# Editing an antibody Fv against a CopG-family ribbon-helix-helix protein

The target is a bacterial ribbon-helix-helix CopG domain-containing protein: MGSKREVRILPEKKKMGRPTDNPKGTPIHVRLDEEASTILNQYCEQKQVSKMEAARRGIKKLKDDLDK

The starting binder is an antibody Fv: VH: EVQLVESGGGLVQPGGSLRLSCAASGFIFSWFTMNWVRQAPGKGLEWVGEIKSEMDSYTTHYAESVKGRFTISRDDSKNSLYLQMNSLKTEDTAVYYCARFPDPFIVTISPDEDEAPWGQGTTVTVSS VL: DIVMTQTPLSLSVTPGQPASISCKSSQSLTKSNGLKYLNWVLQKPGQSPQRLIYEGSRRSSGVPDRFSGSGSGTDFTLKISRVEAEDVGVYYCMQMRTPVTFGQGTKLEIK

Co-folded model of the target and the binder:
Amino acid sequence: MGSKREVRILPEKKKMGRPTDNPKGTPIHVRLDEEASTILNQYCEQKQVSKMEAARRGIKKLKDDLDK
Amino acid sequence: EVQLVESGGGLVQPGGSLRLSCAASGFIFSWFTMNWVRQAPGKGLEWVGEIKSEMDSYTTHYAESVKGRFTISRDDSKNSLYLQMNSLKTEDTAVYYCARFPDPFIVTISPDEDEAPWGQGTTVTVSS
Amino acid sequence: DIVMTQTPLSLSVTPGQPASISCKSSQSLTKSNGLKYLNWVLQKPGQSPQRLIYEGSRRSSGVPDRFSGSGSGTDFTLKISRVEAEDVGVYYCMQMRTPVTFGQGTKLEIK
């Protein structure tokens, strides 16, 4: 028996605020220095993700450096 | 939803003036550099100029073909971009688009950060 | 100004076949930080332009994965792995250094 997993693909939606981005989202708009820009660009290129997604991942990684 | 809507196009004689407007909605307009791009009938796309955000002191840049004749301005309180066109030539006949082009050195986390919207265009005809 | 040269200027493709569009710039579009100042824009018949690819290889939201961008320095390529009828239009490469300039456009048609 071949199993064909059918992913339900909803119609392509316009970009809209997520529940956490709207009404409680905290948008950021940050100019990077050269080092941060280099790191972010390399990451986005390797992982094929947007700058927004890469930035989110980076912020979440700060968790590893938080004090207990 | 992210939208850009141009207006103000029309028929004008050579040497005349015209002011185009672009109404923006669905994003934080004051954060972004805004651009004008034009397309002459049957021709390719030509960048006209840009105006930076408040972060970059509203600096403007223009294509050489329009420098000194065209002035880009913006009113962030009205979410509006403007193109003042003076000393119009027949070569300025085109559909004029406003567009938002992201700055590669700026990271934005917001619902609209991946958008690079273009308006639907407004037609300017410069003819005797 | 950076001159952008596209080849071919016209392309007729049988549906389901691949297509490839080349863009050459007169100056490098890759900065020391690795950023690639090159976008691909599609203008479908009777429509305003829309961004397909940014920073050389990143697909815009909603762009099918049959579209891919590659290249660096002065040589960039847009590929469509399987052309569909909805892909007809004019494709422009666009460099993002100031002043912004476009290639001449490549008209893609279905044979």

The site combines a target strand, I28 to R31, with neighbouring helices. Heavy CDR-H3 pairs with this stretch through backbone hydrogen bonds, while CDR-H1 and CDR-H2 approach target H29 and R31. The light chain meets the helical residues E34, S37, N41 and K51 of the target. Numbering is sequential along each chain.

All structures and binding outcomes described here are computed, and none is measured in a laboratory.

## Step 1: heavy D114→Y

Binding with heavy D114→Y is predicted to hold. This CDR-H3 aspartate only grazes target S50, whereas tyrosine lies against target K51 in a shifted pose. The added contact brings no clear advantage, and the starting design remains the running best.

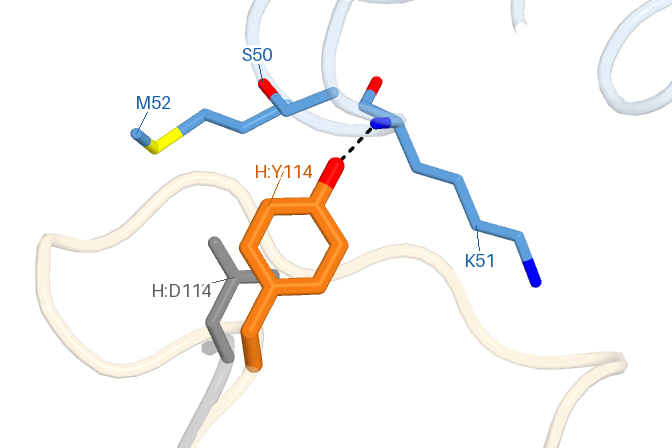
Heavy D114→Y, with the old side chain in gray, the new one in orange, and target S50, K51 and M52 in blue. In every panel, a dashed line is a polar contact in that particular model; the text counts only contacts that most of the models share.

## Step 2: heavy F105→N

If heavy F105→N is tested, it should come out ahead of the running best. Both residues make the CDR-H3 backbone hydrogen bond to target L32, but asparagine gives up the ring's contact with target S37, and the pose adjusts. A smaller, polar side chain may sit more comfortably beside that serine. The edit is carried forward.

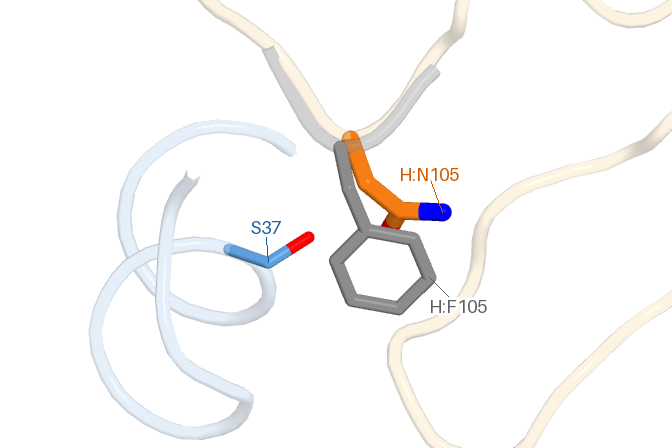
Heavy F105→N beside target S37.

## Step 3: heavy F32→Y, heavy M55→L and light R58→M

If heavy F32→Y, heavy M55→L and light R58→M are made, the binder is expected to bind worse. Heavy Y32 loses the phenylalanine's contact with target H29, while heavy L55 still touches target R31. Light M58 trades several glancing contacts for packing against target Q48, and light K36 gains a salt bridge to target E45. The loss at H29 may outweigh these gains, but the edits cannot be separated. None is kept.

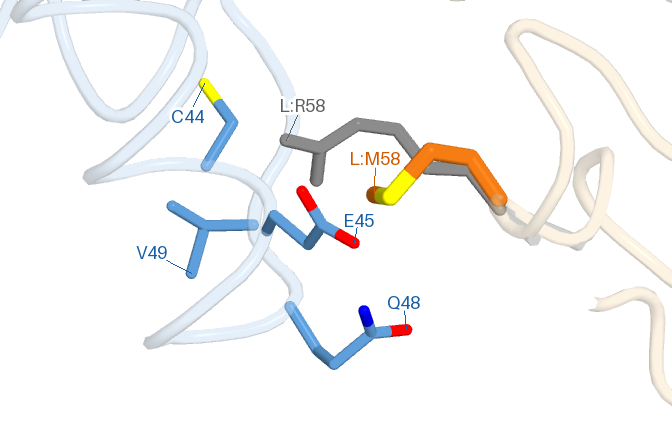
Light R58→M with target C44, E45, Q48 and V49.

## Step 4: heavy D56→G

Predicted binding worsens with heavy D56→G. The CDR-H2 aspartate forms a salt bridge with target R31, which glycine cannot replace. As the pose moves, heavy M55 also loses contact with that arginine. The charge pair probably helps hold this loop against the strand, and the aspartate stays.

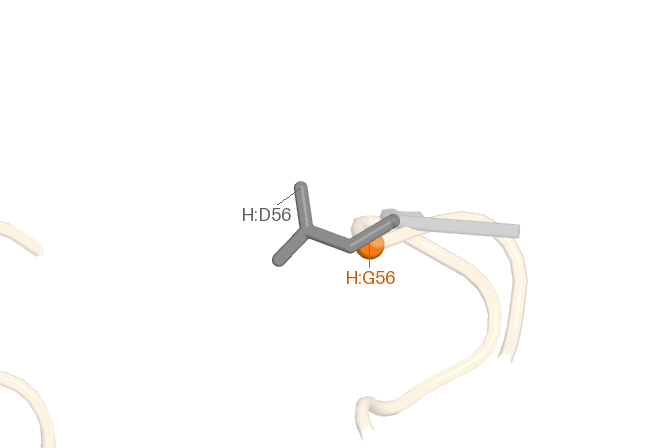
The site of heavy D56→G.

## Step 5: heavy T108→I, light S32→N and light E55→R

A variant with heavy T108→I, light S32→N and light E55→R should come out far behind the running best. Originally, heavy T108 hydrogen-bonds to target H29, light S32 does so to target E34, and light E55 pairs with target K51. The variant cannot be placed reliably, so its contacts are unknown. Losing the threonine hydroxyl and putting arginine near a lysine are both plausible costs. All three edits are dropped.

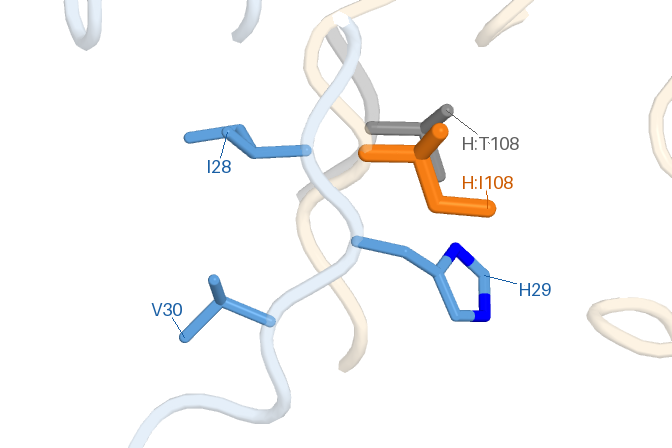
Heavy T108→I laid onto the earlier design's pose, with target I28, H29 and V30.

## Step 6: heavy W31→Y and light E55→D

With heavy W31→Y and light E55→D, the binder is predicted to bind worse. The CDR-H1 tryptophan spans target P27, I28 and H29, but tyrosine retains only H29, from which heavy F32 also disengages. Light D55, one methylene shorter than glutamate, loses the salt bridge to target K51 and lies near the like charge of target E45. Either change could be responsible, and neither is kept.

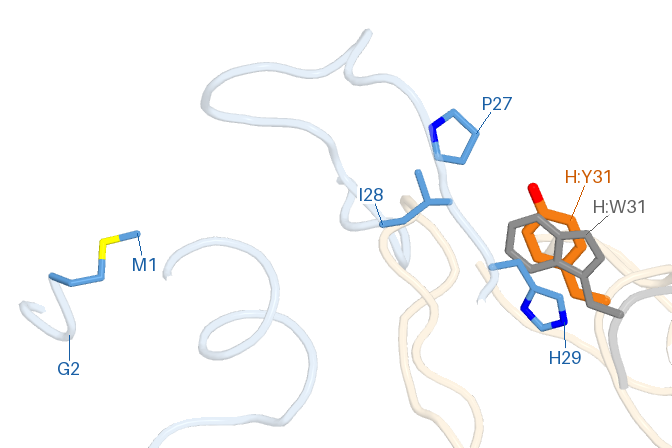
Heavy W31→Y with target M1, G2, P27, I28 and H29.

## Step 7: heavy N105→G and light E55→R

Modelled binding worsens with heavy N105→G and light E55→R. No dependable pose emerges, so any explanation rests on the old contacts. Glycine may loosen the backbone that bonds to target L32, and arginine reverses the charge that pairs with target K51. The running best is unchanged.

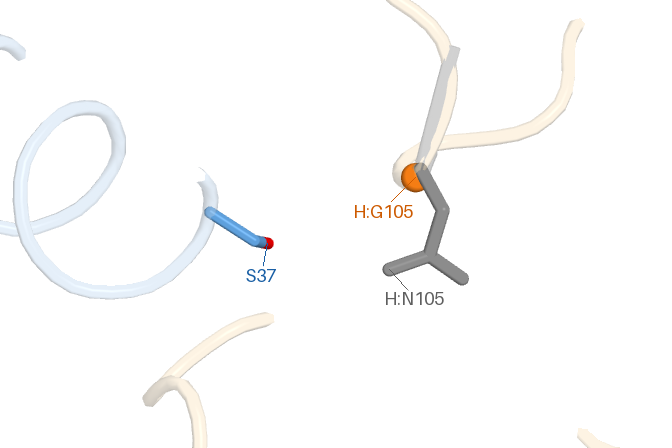
Heavy N105→G laid onto the earlier design's pose, beside target S37.

## Step 8: heavy V107→L

If heavy V107→L is tested, it should finish about level with the running best. Leucine preserves the backbone bond to target V30 and the packing against target L32, and adds packing against target V30 and K51. However, the pose shifts and heavy I109 loses target R56, perhaps cancelling the gain. Valine is retained.

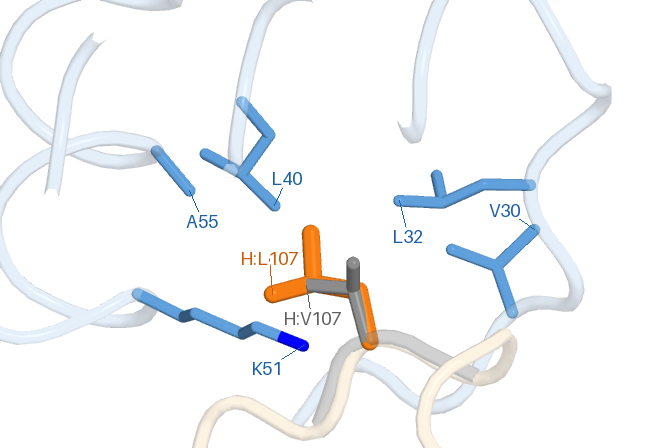
Heavy V107→L among target V30, L32, L40, K51 and A55.

## Step 9: heavy S53→G and heavy E113→W

If heavy S53→G and heavy E113→W are made, the binder is expected to bind better. The glutamate touches target M52, and tryptophan extends that contact to target S50. Heavy position 53 has no stable target contact in either form, although nearby heavy M55 now reaches target H29. Either the added packing or a more pliable CDR-H2 could contribute. Both edits are carried forward.

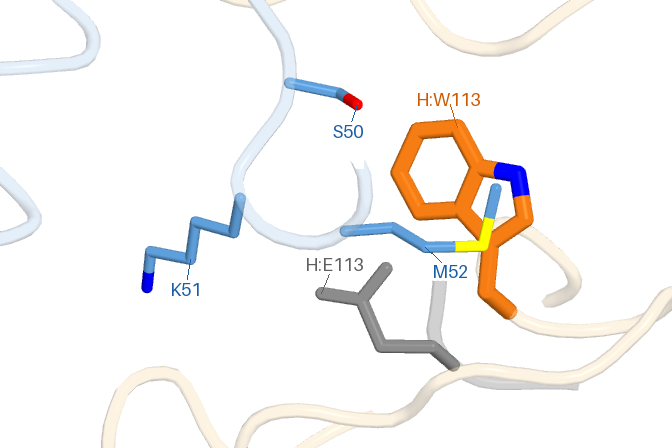
Heavy E113→W with target S50, K51 and M52.

## Step 10: heavy M55→S, heavy W113→D and light R58→N

Binding with heavy M55→S, heavy W113→D and light R58→N is predicted to worsen. Serine gives up the methionine's packing against target H29 and R31. Heavy D113 keeps target M52 but loses S50, and light N58 makes no lasting contact where arginine made faint ones. Reduced coverage of the strand is one possible cause. The set is discarded.

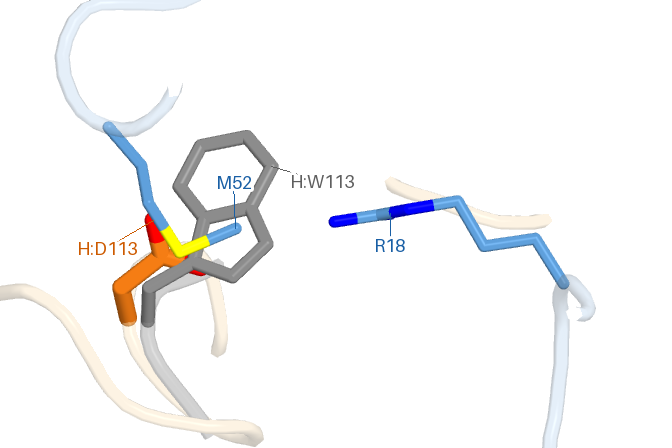
Heavy W113→D with target R18 and M52.

## Step 11: heavy W113→G

Tested alone, heavy W113→G should come out ahead of the running best. Tryptophan rests on target S50 and M52, whereas glycine scarcely reaches M52. The pose changes, and heavy I109 picks up target A55. Flexibility may let CDR-H3 settle more favorably, and the ring is evidently dispensable in this background. Glycine is carried forward.

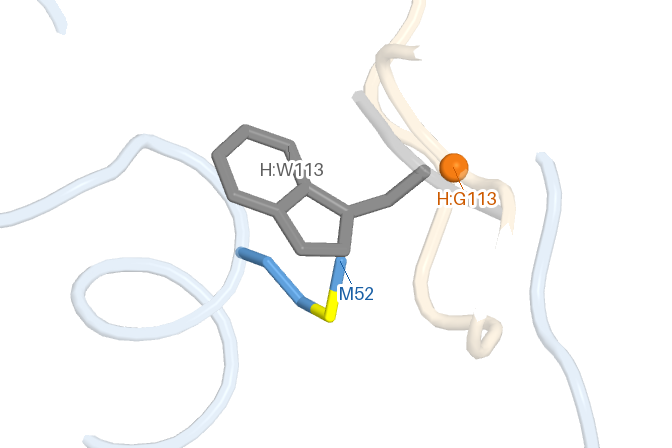
Heavy W113→G beside target M52.

## Step 12: heavy W31→Y

If heavy W31→Y is made by itself, the binder is predicted to bind worse. Tyrosine keeps target P27 and H29, including the backbone hydrogen bond, but loses target V7 and I28. This isolates one edit from step 6 and suggests that the breadth of the indole ring matters. Tryptophan stays.

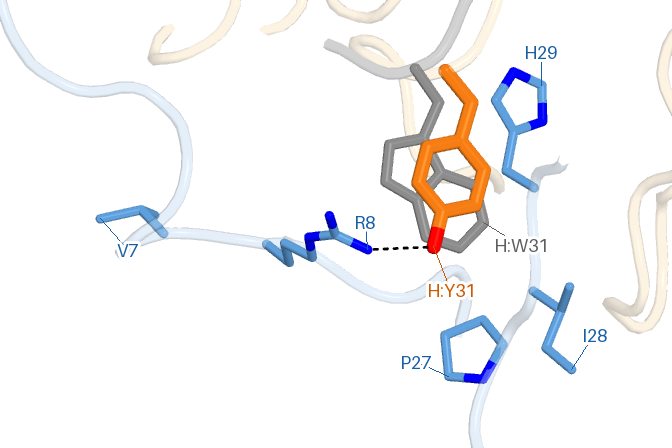
Heavy W31→Y with target V7, R8, P27, I28 and H29.

## Step 13: heavy S30→Y, heavy W31→L and light E55→D

Computed binding worsens with heavy S30→Y, heavy W31→L and light E55→D. Heavy position 30 has no steady partner before or after. Heavy L31, like tyrosine in that place, loses target V7 and I28, while light D55 only brushes target K51. New contacts between light R58 and target C44 apparently do not compensate. The running best stands.

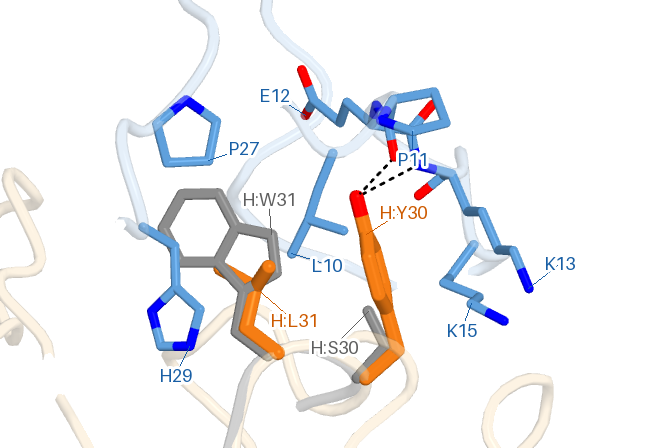
Heavy W31→L and S30→Y with target L10 to K13, K15, P27 and H29.

## Step 14: heavy E54→K, heavy M55→L and light L35→N

Together, heavy E54→K, heavy M55→L and light L35→N should finish ahead of the running best. In CDR-L1, leucine's packing against target N41 gives way to asparagine's hydrogen bonds with target N41 and K51. Light N33 takes over the bond to target E34 from light S32. Heavy K54 loses faint contacts near the target's N-terminus, and heavy L55 keeps target H29 but releases R31. The polar network is a reasonable explanation, although no variant isolates it. All three edits are kept.

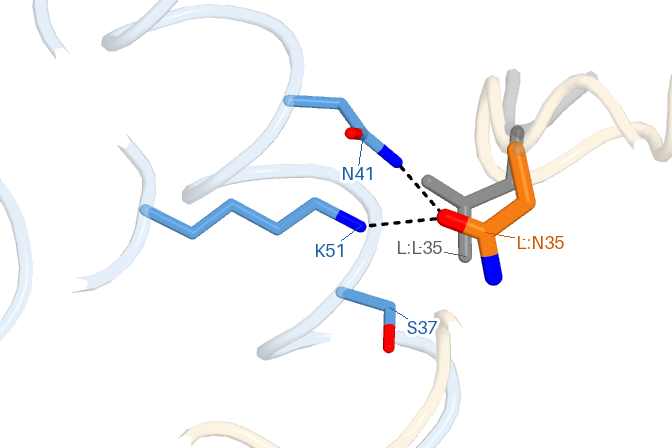
Light L35→N with target S37, N41 and K51.

## Step 15: heavy I28→N, heavy W31→Y and light G34→K

If heavy I28→N, heavy W31→Y and light G34→K are made, the binder is expected to bind far worse. Heavy N28 loses target P27, and heavy Y31 loses both target P27 and I28. Light K34 lies against target T38 and N41, where glycine hardly touched N41, but light N33 loses its bond to target E34 and its packing against T38. Disturbing both loops may explain the large decline. None of these edits is kept.

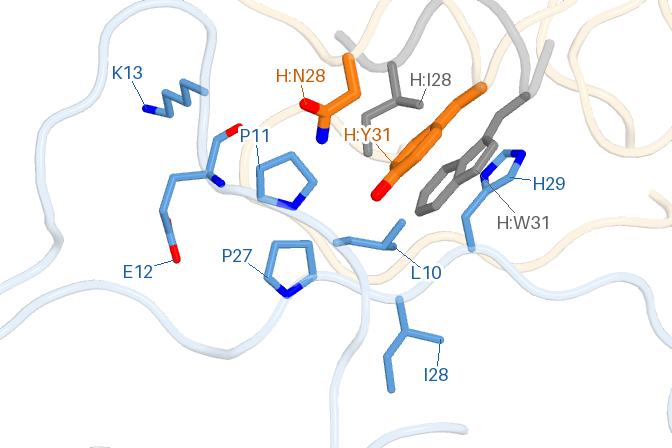
Heavy W31→Y and I28→N with target L10 to K13, P27, I28 and H29.

## The resulting design

The overall best is the step 14 variant, predicted to bind far better than the start, with a confidently modelled interface. It carries heavy S53→G, E54→K, M55→L, F105→N and E113→G, plus light L35→N.

Its sequence is: VH: EVQLVESGGGLVQPGGSLRLSCAASGFIFSWFTMNWVRQAPGKGLEWVGEIKGKLDSYTTHYAESVKGRFTISRDDSKNSLYLQMNSLKTEDTAVYYCARFPDPNIVTISPDGDEAPWGQGTTVTVSS VL: DIVMTQTPLSLSVTPGQPASISCKSSQSLTKSNGNKYLNWVLQKPGQSPQRLIYEGSRRSSGVPDRFSGSGSGTDFTLKISRVEAEDVGVYYCMQMRTPVTFGQGTKLEIK

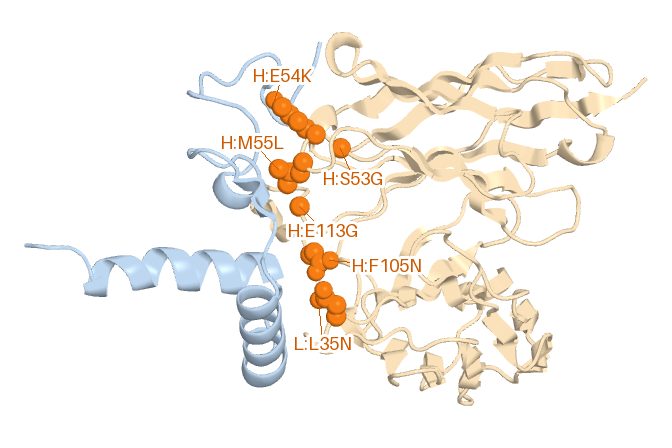
The final complex, with the target in pale blue, the binder in pale orange, and side chains that differ from the start as orange spheres.

## What this target wants from a binder

The predictions favor a CDR-H3 whose backbone pairs with target L32, V30 and I28 through heavy positions 105, 107 and 109. Asparagine is preferred to phenylalanine at heavy 105, valine and leucine serve about equally at 107, and isoleucine at 109 reaches the adjacent target helix. At heavy 113, glycine is preferred to tryptophan despite making less contact.

Around the strand, they favor a broad tryptophan at heavy 31 over target P27 to H29, supported by hydrophobic heavy I28, F32 and L55. Heavy T108 offers a hydrogen bond to target H29, and heavy D56 and D103 supply negative charge for target R31. On the helices, the favored design has light N33 and N35 as hydrogen-bonding partners and light E55 opposite target K51, although every light-chain edit is assessed only in combination.

The predictions argue most directly against shrinking heavy W31 or removing the acid at heavy 56. More tentatively, they also discourage shortening light E55 or reversing its charge.